Client: What is the arginine that faces three acidic binder side chains at once?

Consultant: It sits on a helix of the target, a DUF3883 domain-containing protein from Myxococcaceae, beside a patch of leucines and valines.

Client: The target sequence is MARSFSMRGVQGAADRAVQHVRSHLLAQAPGSRVHDVQEDPRFQHRGVDLLWELPTGEVRGVEVKGDRQPRRRNYFFELVSNVERDTPGCFLYSSADLLTYVFLAQGELHLLPLRAVREWFLPRARLYSLKRAFTQTGAVRYTTVGAVVPVREVLEAVAEVQVVRLPRATSAPPSPAAA

The starting minibinder, 65 residues long, is DDYERLIGKEFKKNLTEFFKQNGDDDDDDPLFEFIYDFLEIIASSDNEEEFFKALKDFKKKFLKK

Structure prediction before any mutation:
Amino acid sequence: MARSFSMRGVQGAADRAVQHVRSHLLAQAPGSRVHDVQEDPRFQHRGVDLLWELPTGEVRGVEVKGDRQPRRRNYFFELVSNVERDTPGCFLYSSADLLTYVFLAQGELHLLPLRAVREWFLPRARLYSLKRAFTQTGAVRYTTVGAVVPVREVLEAVAEVQVVRLPRATSAPPSPAAA
Amino acid sequence: DDYERLIGKEFKKNLTEFFKQNGDDDDDDPLFEFIYDFLEIIASSDNEEEFFKALKDFKKKFLKK
């Protein structure tokens, strides 16, 4: 029996990606806070999904990308986020400090310093293929144009990129919260 | 921050004009060349003045008057 992927499944993967990033940031900097600003219009136009407030008071913007493909070995840097609406890609204009890329099937989280990766990529853009990718969210279908950039090449070029193993999903019921 | 938002705003304006003049045809080569050239402007510009100076030549190449 073949299982179909529903639009709920796509939304669930995006939510899982955000939860993975949130959990990692809180663990990486104990005493930090993470604010979800995905629905805040002030941050939507800035390409920022999360605000990471460090214990020092420093605040970093975070963009979250989730990928469910089981054999993905490339980043997809969005240059046009919605062709049908002439929407520029968040990779170009985002003011986030981190681009976080969650490879859900591989169980990996990559933390890319966005400005450093952008500065490396832009003069080299012609070395990488551009592709159209089609996305459906609810009843809306749209087209994205992005650069297909091998993960290995970015890791070799930008030393500050961090790669983290994600905890495996468990089938055990959640434990009650500690009082 | 202001410069990055300016880049996004200008990319959108030029992308809109590109599609207005050329449509969304089945040939990706003009669109991809448009994108590559815009990225080169971003990469080679250190400030708004340099960016807009380079953008004038870009518009002549990709956008009709």
């Amino acid at each position: 029996m073949a299982r179909s992927f529903s639009m709920r499944g796509v939304q669930g993967a995006a939510d899982r990606a955000v939860q993975h990033v949130r959990s990692h940031l809180l663990a990486q900097a104990p005493g930090s806070r993470v604010h979800d600003v995905q629905e805040d219009p002030r941050f939507q136009h800035r390409g920022v999904d999360l605000l990471w407030e460090l214990p020092t008071g420093e605040v970093r913007g975070v963009e979250v990308k989730g990928d469910r493909q089981p054999r993905r070995r490339n980043y997809f840097f969005e240059l046009v986020s919605n062709v049908e609406r002439d929407t520029p890609g968040c990779f170009l204009y985002s003011s986030a400090d981190l681009l976080t890329y969650v490879f859900l099937a591989q169980g990996e989280l990559h933390l890319l310093p966005l400005r450093a990766v952008r500065e490396w990529f832009l003069p080299r853009a012609r070395l990488y293929s551009l592709k159209r990718a089609f996305t459906q969210t609810g009843a809306v279908r749209y087209t994205t144009v992005g650069a297909v950039v091998p993960v290995r090449e970015v890791l070799e070029a930008v030393a500050e990129v961090q790669v983290v193993r994600l905890p495996r999903a468990t089938s055990a019921p959640p434990s009650p919260a500690a009082a | 921050d202001d410069y990055e938002r300016l880049i996004g705003k200008e990319f959108k304006k030029n992308l809109t004009e590109f599609f207005k003049q050329n449509g969304d045809d089945d040939d990706d080569d003009p669109l991809f060349e448009f994108i590559y050239d815009f990225l080169e402007i971003i990469a080679s510009s250190d400030n708004e003045e340099e960016f807009f100076k380079a953008l004038k030549d870009f518009k002549k190449k990709f956008l009709k008057k």

Consultant: That arginine is the target's Arg126. All structures and binding outcomes here are predictions, with no measured affinities behind them. Each step mutates the baseline, the best binder so far.

Client: What do F32V and L39F do in binder helix 2?

Consultant: They are predicted to weaken binding greatly. Val32 loses phenylalanine's contacts with target Leu130 and Val145. Leu39 nestles among target Leu79, Leu92, Leu122 and Ala125, whereas Phe39 meets Ala125, Arg126 and Leu130 in a changed pose.

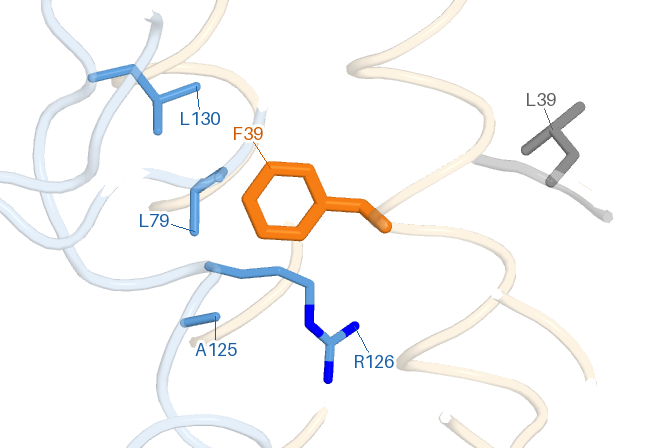
L39F near target Leu79, Ala125, Arg126 and Leu130, with the old side chain gray, the new orange and target residues blue. Here and below, any dashes link polar atoms that lie close in one sampled model; a bond that most other predictions lack is treated as absent in the text.

Client: And E4Q with D37P?

Consultant: A large predicted loss, with no reliable placement. The mutations remove the charges pairing Glu4 with target Arg115 and Arg118, and Asp37 with target Arg126. Proline may also disrupt helix 2.

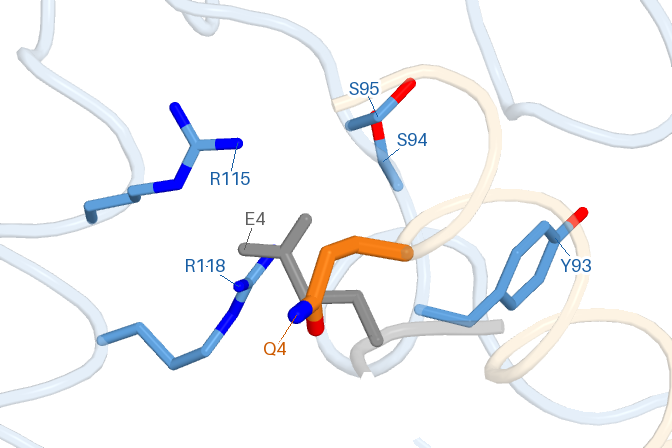
E4Q near target Arg115 and Arg118.

Client: How about Y36E and L39Y?

Consultant: Computed binding drops steeply, and the pose is uncertain. Tyr36 lies against target Ala125, Arg126 and Leu130 and hydrogen-bonds to the Tyr128 backbone. Glutamate probably cannot replace that ring, while Tyr39 may crowd leucine's space.

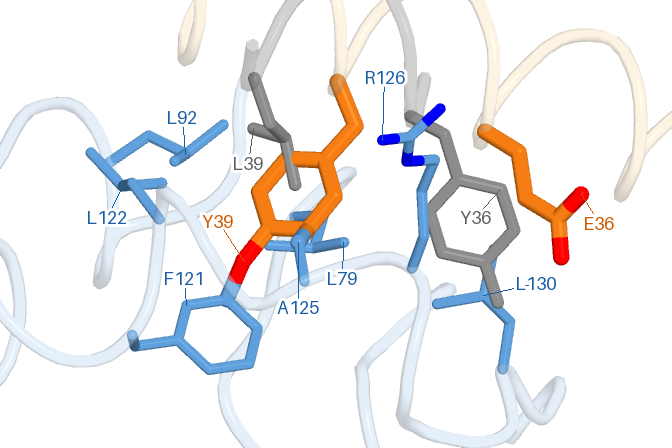
Y36E and L39Y near target Leu79, Leu122, Arg126 and Leu130.

Client: T16S and F18L, in helix 1?

Consultant: This is a poorer predicted binder. Ser16 keeps threonine's hydrogen bond to target Asp86 but loses the packing, and binder Phe11 leaves target Leu92. Neither residue at 18 steadily touches the target, so any effect there is probably indirect.

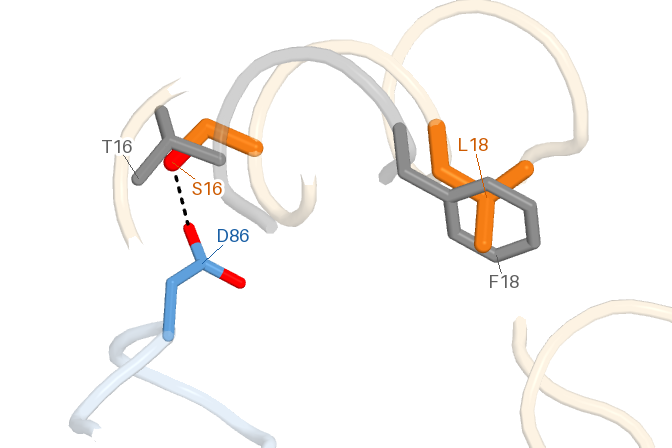
T16S and F18L with target Asp86.

Client: What of E4Y with A43G?

Consultant: They are predicted to impair binding. Tyr4 trades two salt bridges for contact with target Arg118 and Leu122. Gly43, lacking alanine's methyl, only grazes target Leu122 and Pro123.

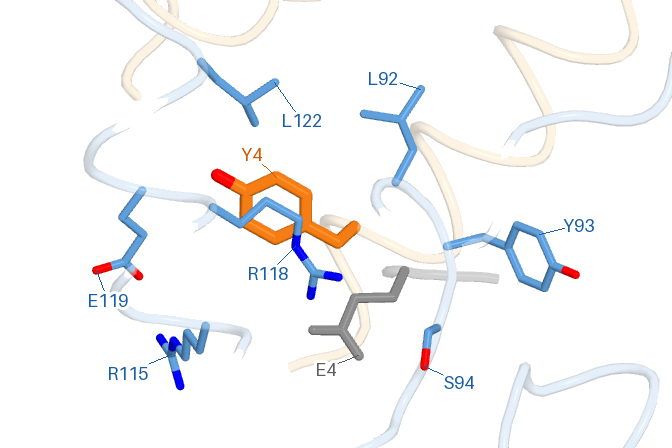
E4Y near target Arg115, Arg118 and Leu122.

Client: R5N and E33W?

Consultant: The predicted loss is severe, leaving no dependable pose. Arg5 has no lasting target contact, so suspicion falls on replacing Glu33, which forms a salt bridge with target Arg126.

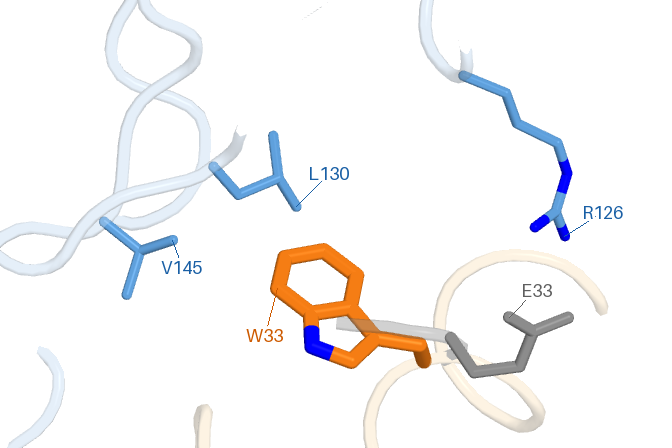
E33W near target Arg126, Leu130 and Val145.

Client: What happens with K12L and E33L?

Consultant: Computed binding goes far down. Lys12 hydrogen-bonds to the backbone of target Arg85 and Asp86 and touches Pro88; leucine merely rests against Asp86. Leu33 gives up the Arg126 salt bridge, and binder Arg5 approaches the like charge of target Arg46.

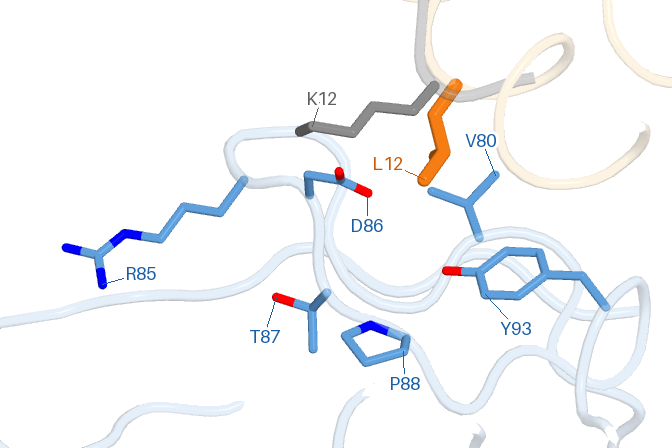
K12L near target Arg85, Asp86 and Pro88.

Client: And R5K with L39F?

Consultant: The result is a much poorer predicted binder. Phe39 again leaves the three target leucines that Leu39 touches, and the pose changes. R5K is conservative and makes no steady contact, so the ring is probably too bulky for this spot.

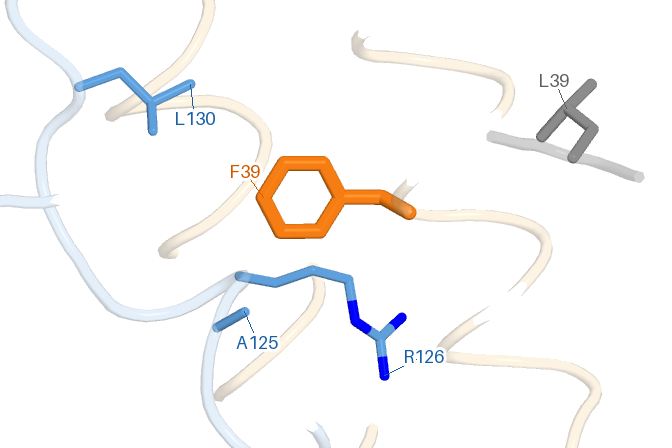
L39F near target Ala125, Arg126 and Leu130.

Client: How do G8E and T16S fare?

Consultant: They bring a predicted gain, and both enter the baseline. Gly8 scarcely reaches target Pro88 and Tyr93, while Glu8 lies against both, plausibly filling a gap. Ser16 here keeps both the hydrogen bond and the packing with target Asp86.

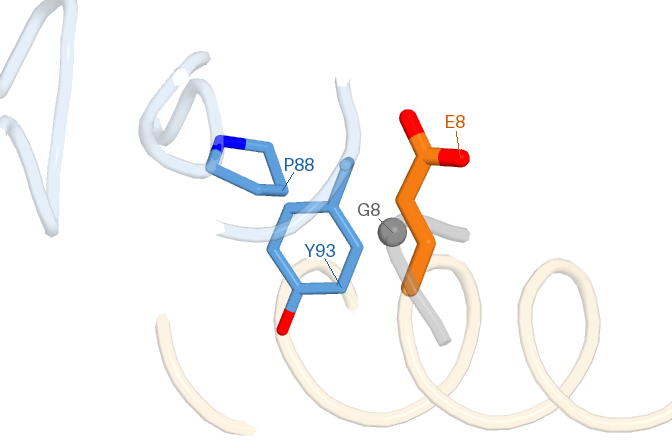
G8E near target Pro88 and Tyr93.

Client: L15F with E33Y?

Consultant: The pair is predicted to weaken binding. Phe15 adds target Val83 to leucine's contacts with Val80 and Asp86, but Tyr33 loses Arg126. Binder Lys12 also loses its backbone hydrogen bonds, and binder Asp24 its salt bridge to target Arg132.

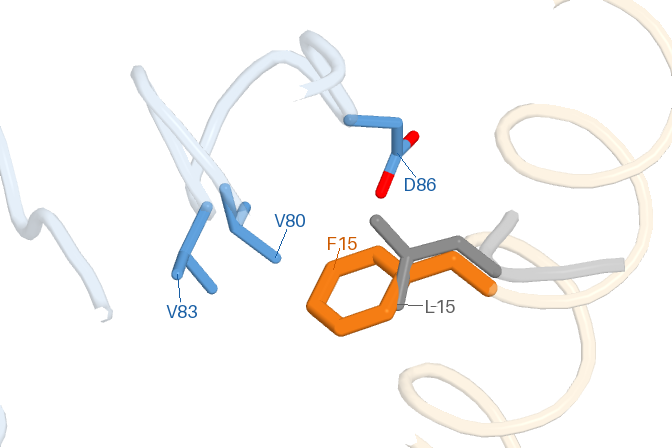
L15F near target Val80, Val83 and Asp86.

Client: What about I7V and L31M?

Consultant: Predicted binding is essentially unchanged, so the baseline stays. Val7 drops a faint contact with target Tyr93, and Met31 firms up one with target Val145. Both positions appear peripheral.

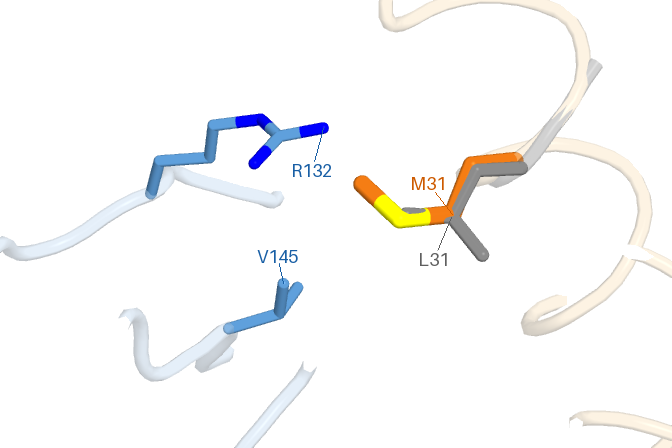
L31M near target Arg132 and Val145.

Client: And E8L with D24K?

Consultant: They are predicted to strengthen binding, and both are carried forward. Leu8 shifts from target Pro88 to Leu92 while keeping Tyr93, a surface suited to a nonpolar side chain. In the binder's loop, Lys24 abandons target Arg132 for a salt bridge with Asp86 and hydrogen bonds to the Val83 and Glu84 backbone. Either mutation could be responsible.

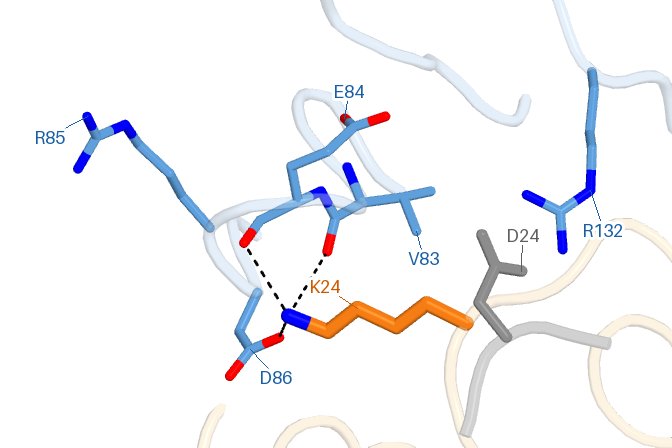
D24K near target Val83, Glu84, Asp86 and Arg132.

Client: L8E and E40D?

Consultant: Computed binding falls sharply, and no trustworthy pose emerges. Leucine's contact with target Leu92 and Tyr93 is removed, while Glu40 only brushes target Arg126 in this baseline. An earlier baseline accommodates Glu8, so the contacts don't explain so large a drop.

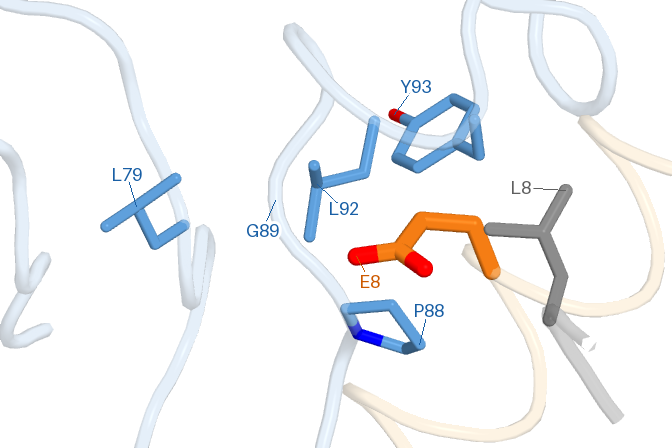
L8E near target Pro88, Leu92 and Tyr93.

Client: What do K24G and E48R do?

Consultant: They give a predicted loss. Gly24 forfeits all of lysine's contacts with target Val83, Glu84 and Asp86. Position 48, in helix 3, stays clear of the target, making the missing lysine the likelier cause.

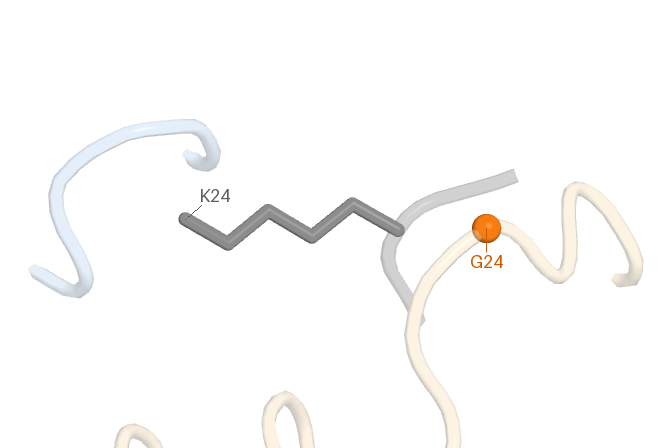
K24G, with no target residue near enough to draw.

Client: F32E with L39W?

Consultant: They are predicted to impair binding heavily, and the placement becomes unreliable. Glu32 puts a charge where phenylalanine covers target Leu130, Lys131 and Val145. Trp39 is bulkier still than the other rings tried there.

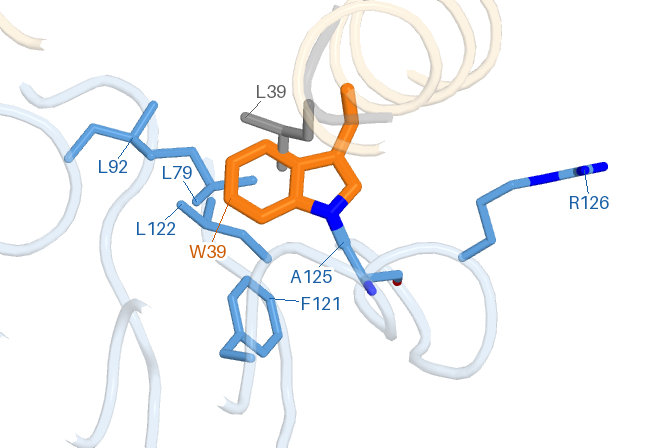
L39W near target Leu79, Leu92, Leu122 and Ala125.

Client: How about F19M and Y36S?

Consultant: That makes a far poorer predicted binder. Met19 only skims target Val83, which phenylalanine contacts firmly. Ser36 retains just a faint touch on target Leu130, losing the Tyr128 hydrogen bond. Binder Lys24 loses its backbone hydrogen bonds too.

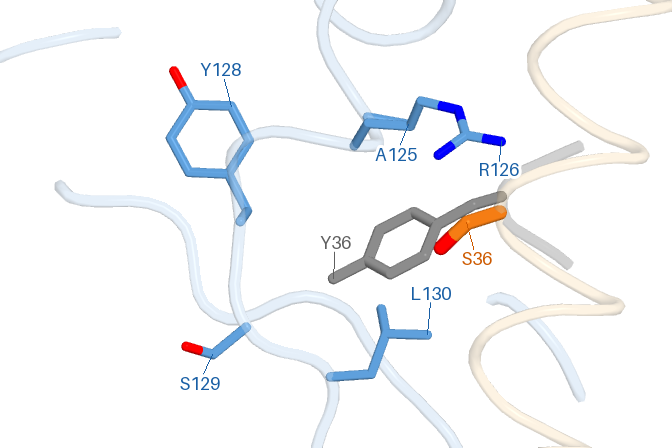
Y36S near target Arg126, Tyr128 and Leu130.

Client: And L8E with I35L?

Consultant: A large predicted loss follows, with an altered pose. Glu8 makes no steady contact. Ile35 fits against target Leu79, Val80, Leu130 and Val145, but Leu35 only grazes the last three. Side-chain branching may matter, though this step doesn't isolate it.

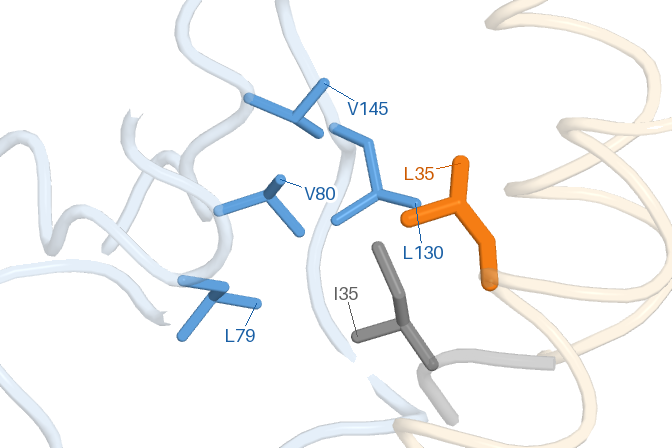
I35L near target Leu79, Val80, Leu130 and Val145.

Client: Which design comes out best?

Consultant: The one carrying G8L, T16S and D24K. It is a far better predicted binder than the start, with a confidently modelled interface: DDYERLILKEFKKNLSEFFKQNGKDDDDDPLFEFIYDFLEIIASSDNEEEFFKALKDFKKKFLKK

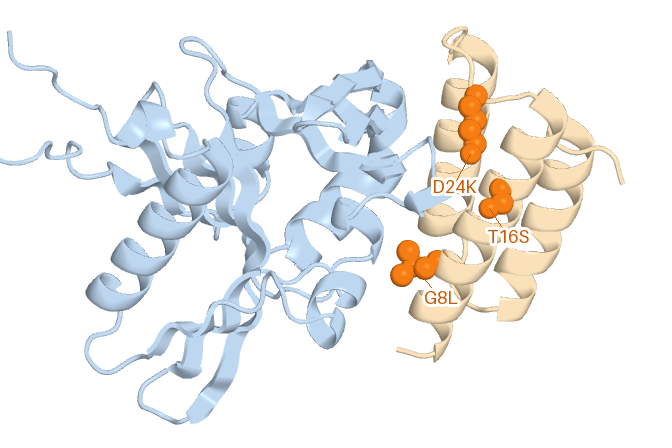
The final complex, target pale blue and binder pale orange, with side chains that differ from the start as orange spheres.

Client: So what does this target want from a binder?

Consultant: The predictions favor a closely fitted nonpolar face on binder helix 2: Phe32, Ile35, Tyr36, Leu39 and Ala43, covering the target patch around Leu79, Leu122, Leu130 and Val145. Along helix 1, they favor Leu8, Phe11, Leu15 and Phe19 against target Val80, Val83, Pro88, Leu92 and Tyr93.

Around that core, they favor complementary charges. Binder Glu4 meets target Arg115, Asp28 meets Arg132, and Glu33 and Asp37 meet Arg126. Binder Lys12, Ser16 and Lys24 supply hydrogen bonds or positive charge around target Asp86.

They disfavor aromatic rings at binder position 39, loss of the rings at 32 and 36, nonpolar or aromatic replacements for Glu33, and proline within helix 2. Because every step pairs two mutations, each single-position preference remains an inference.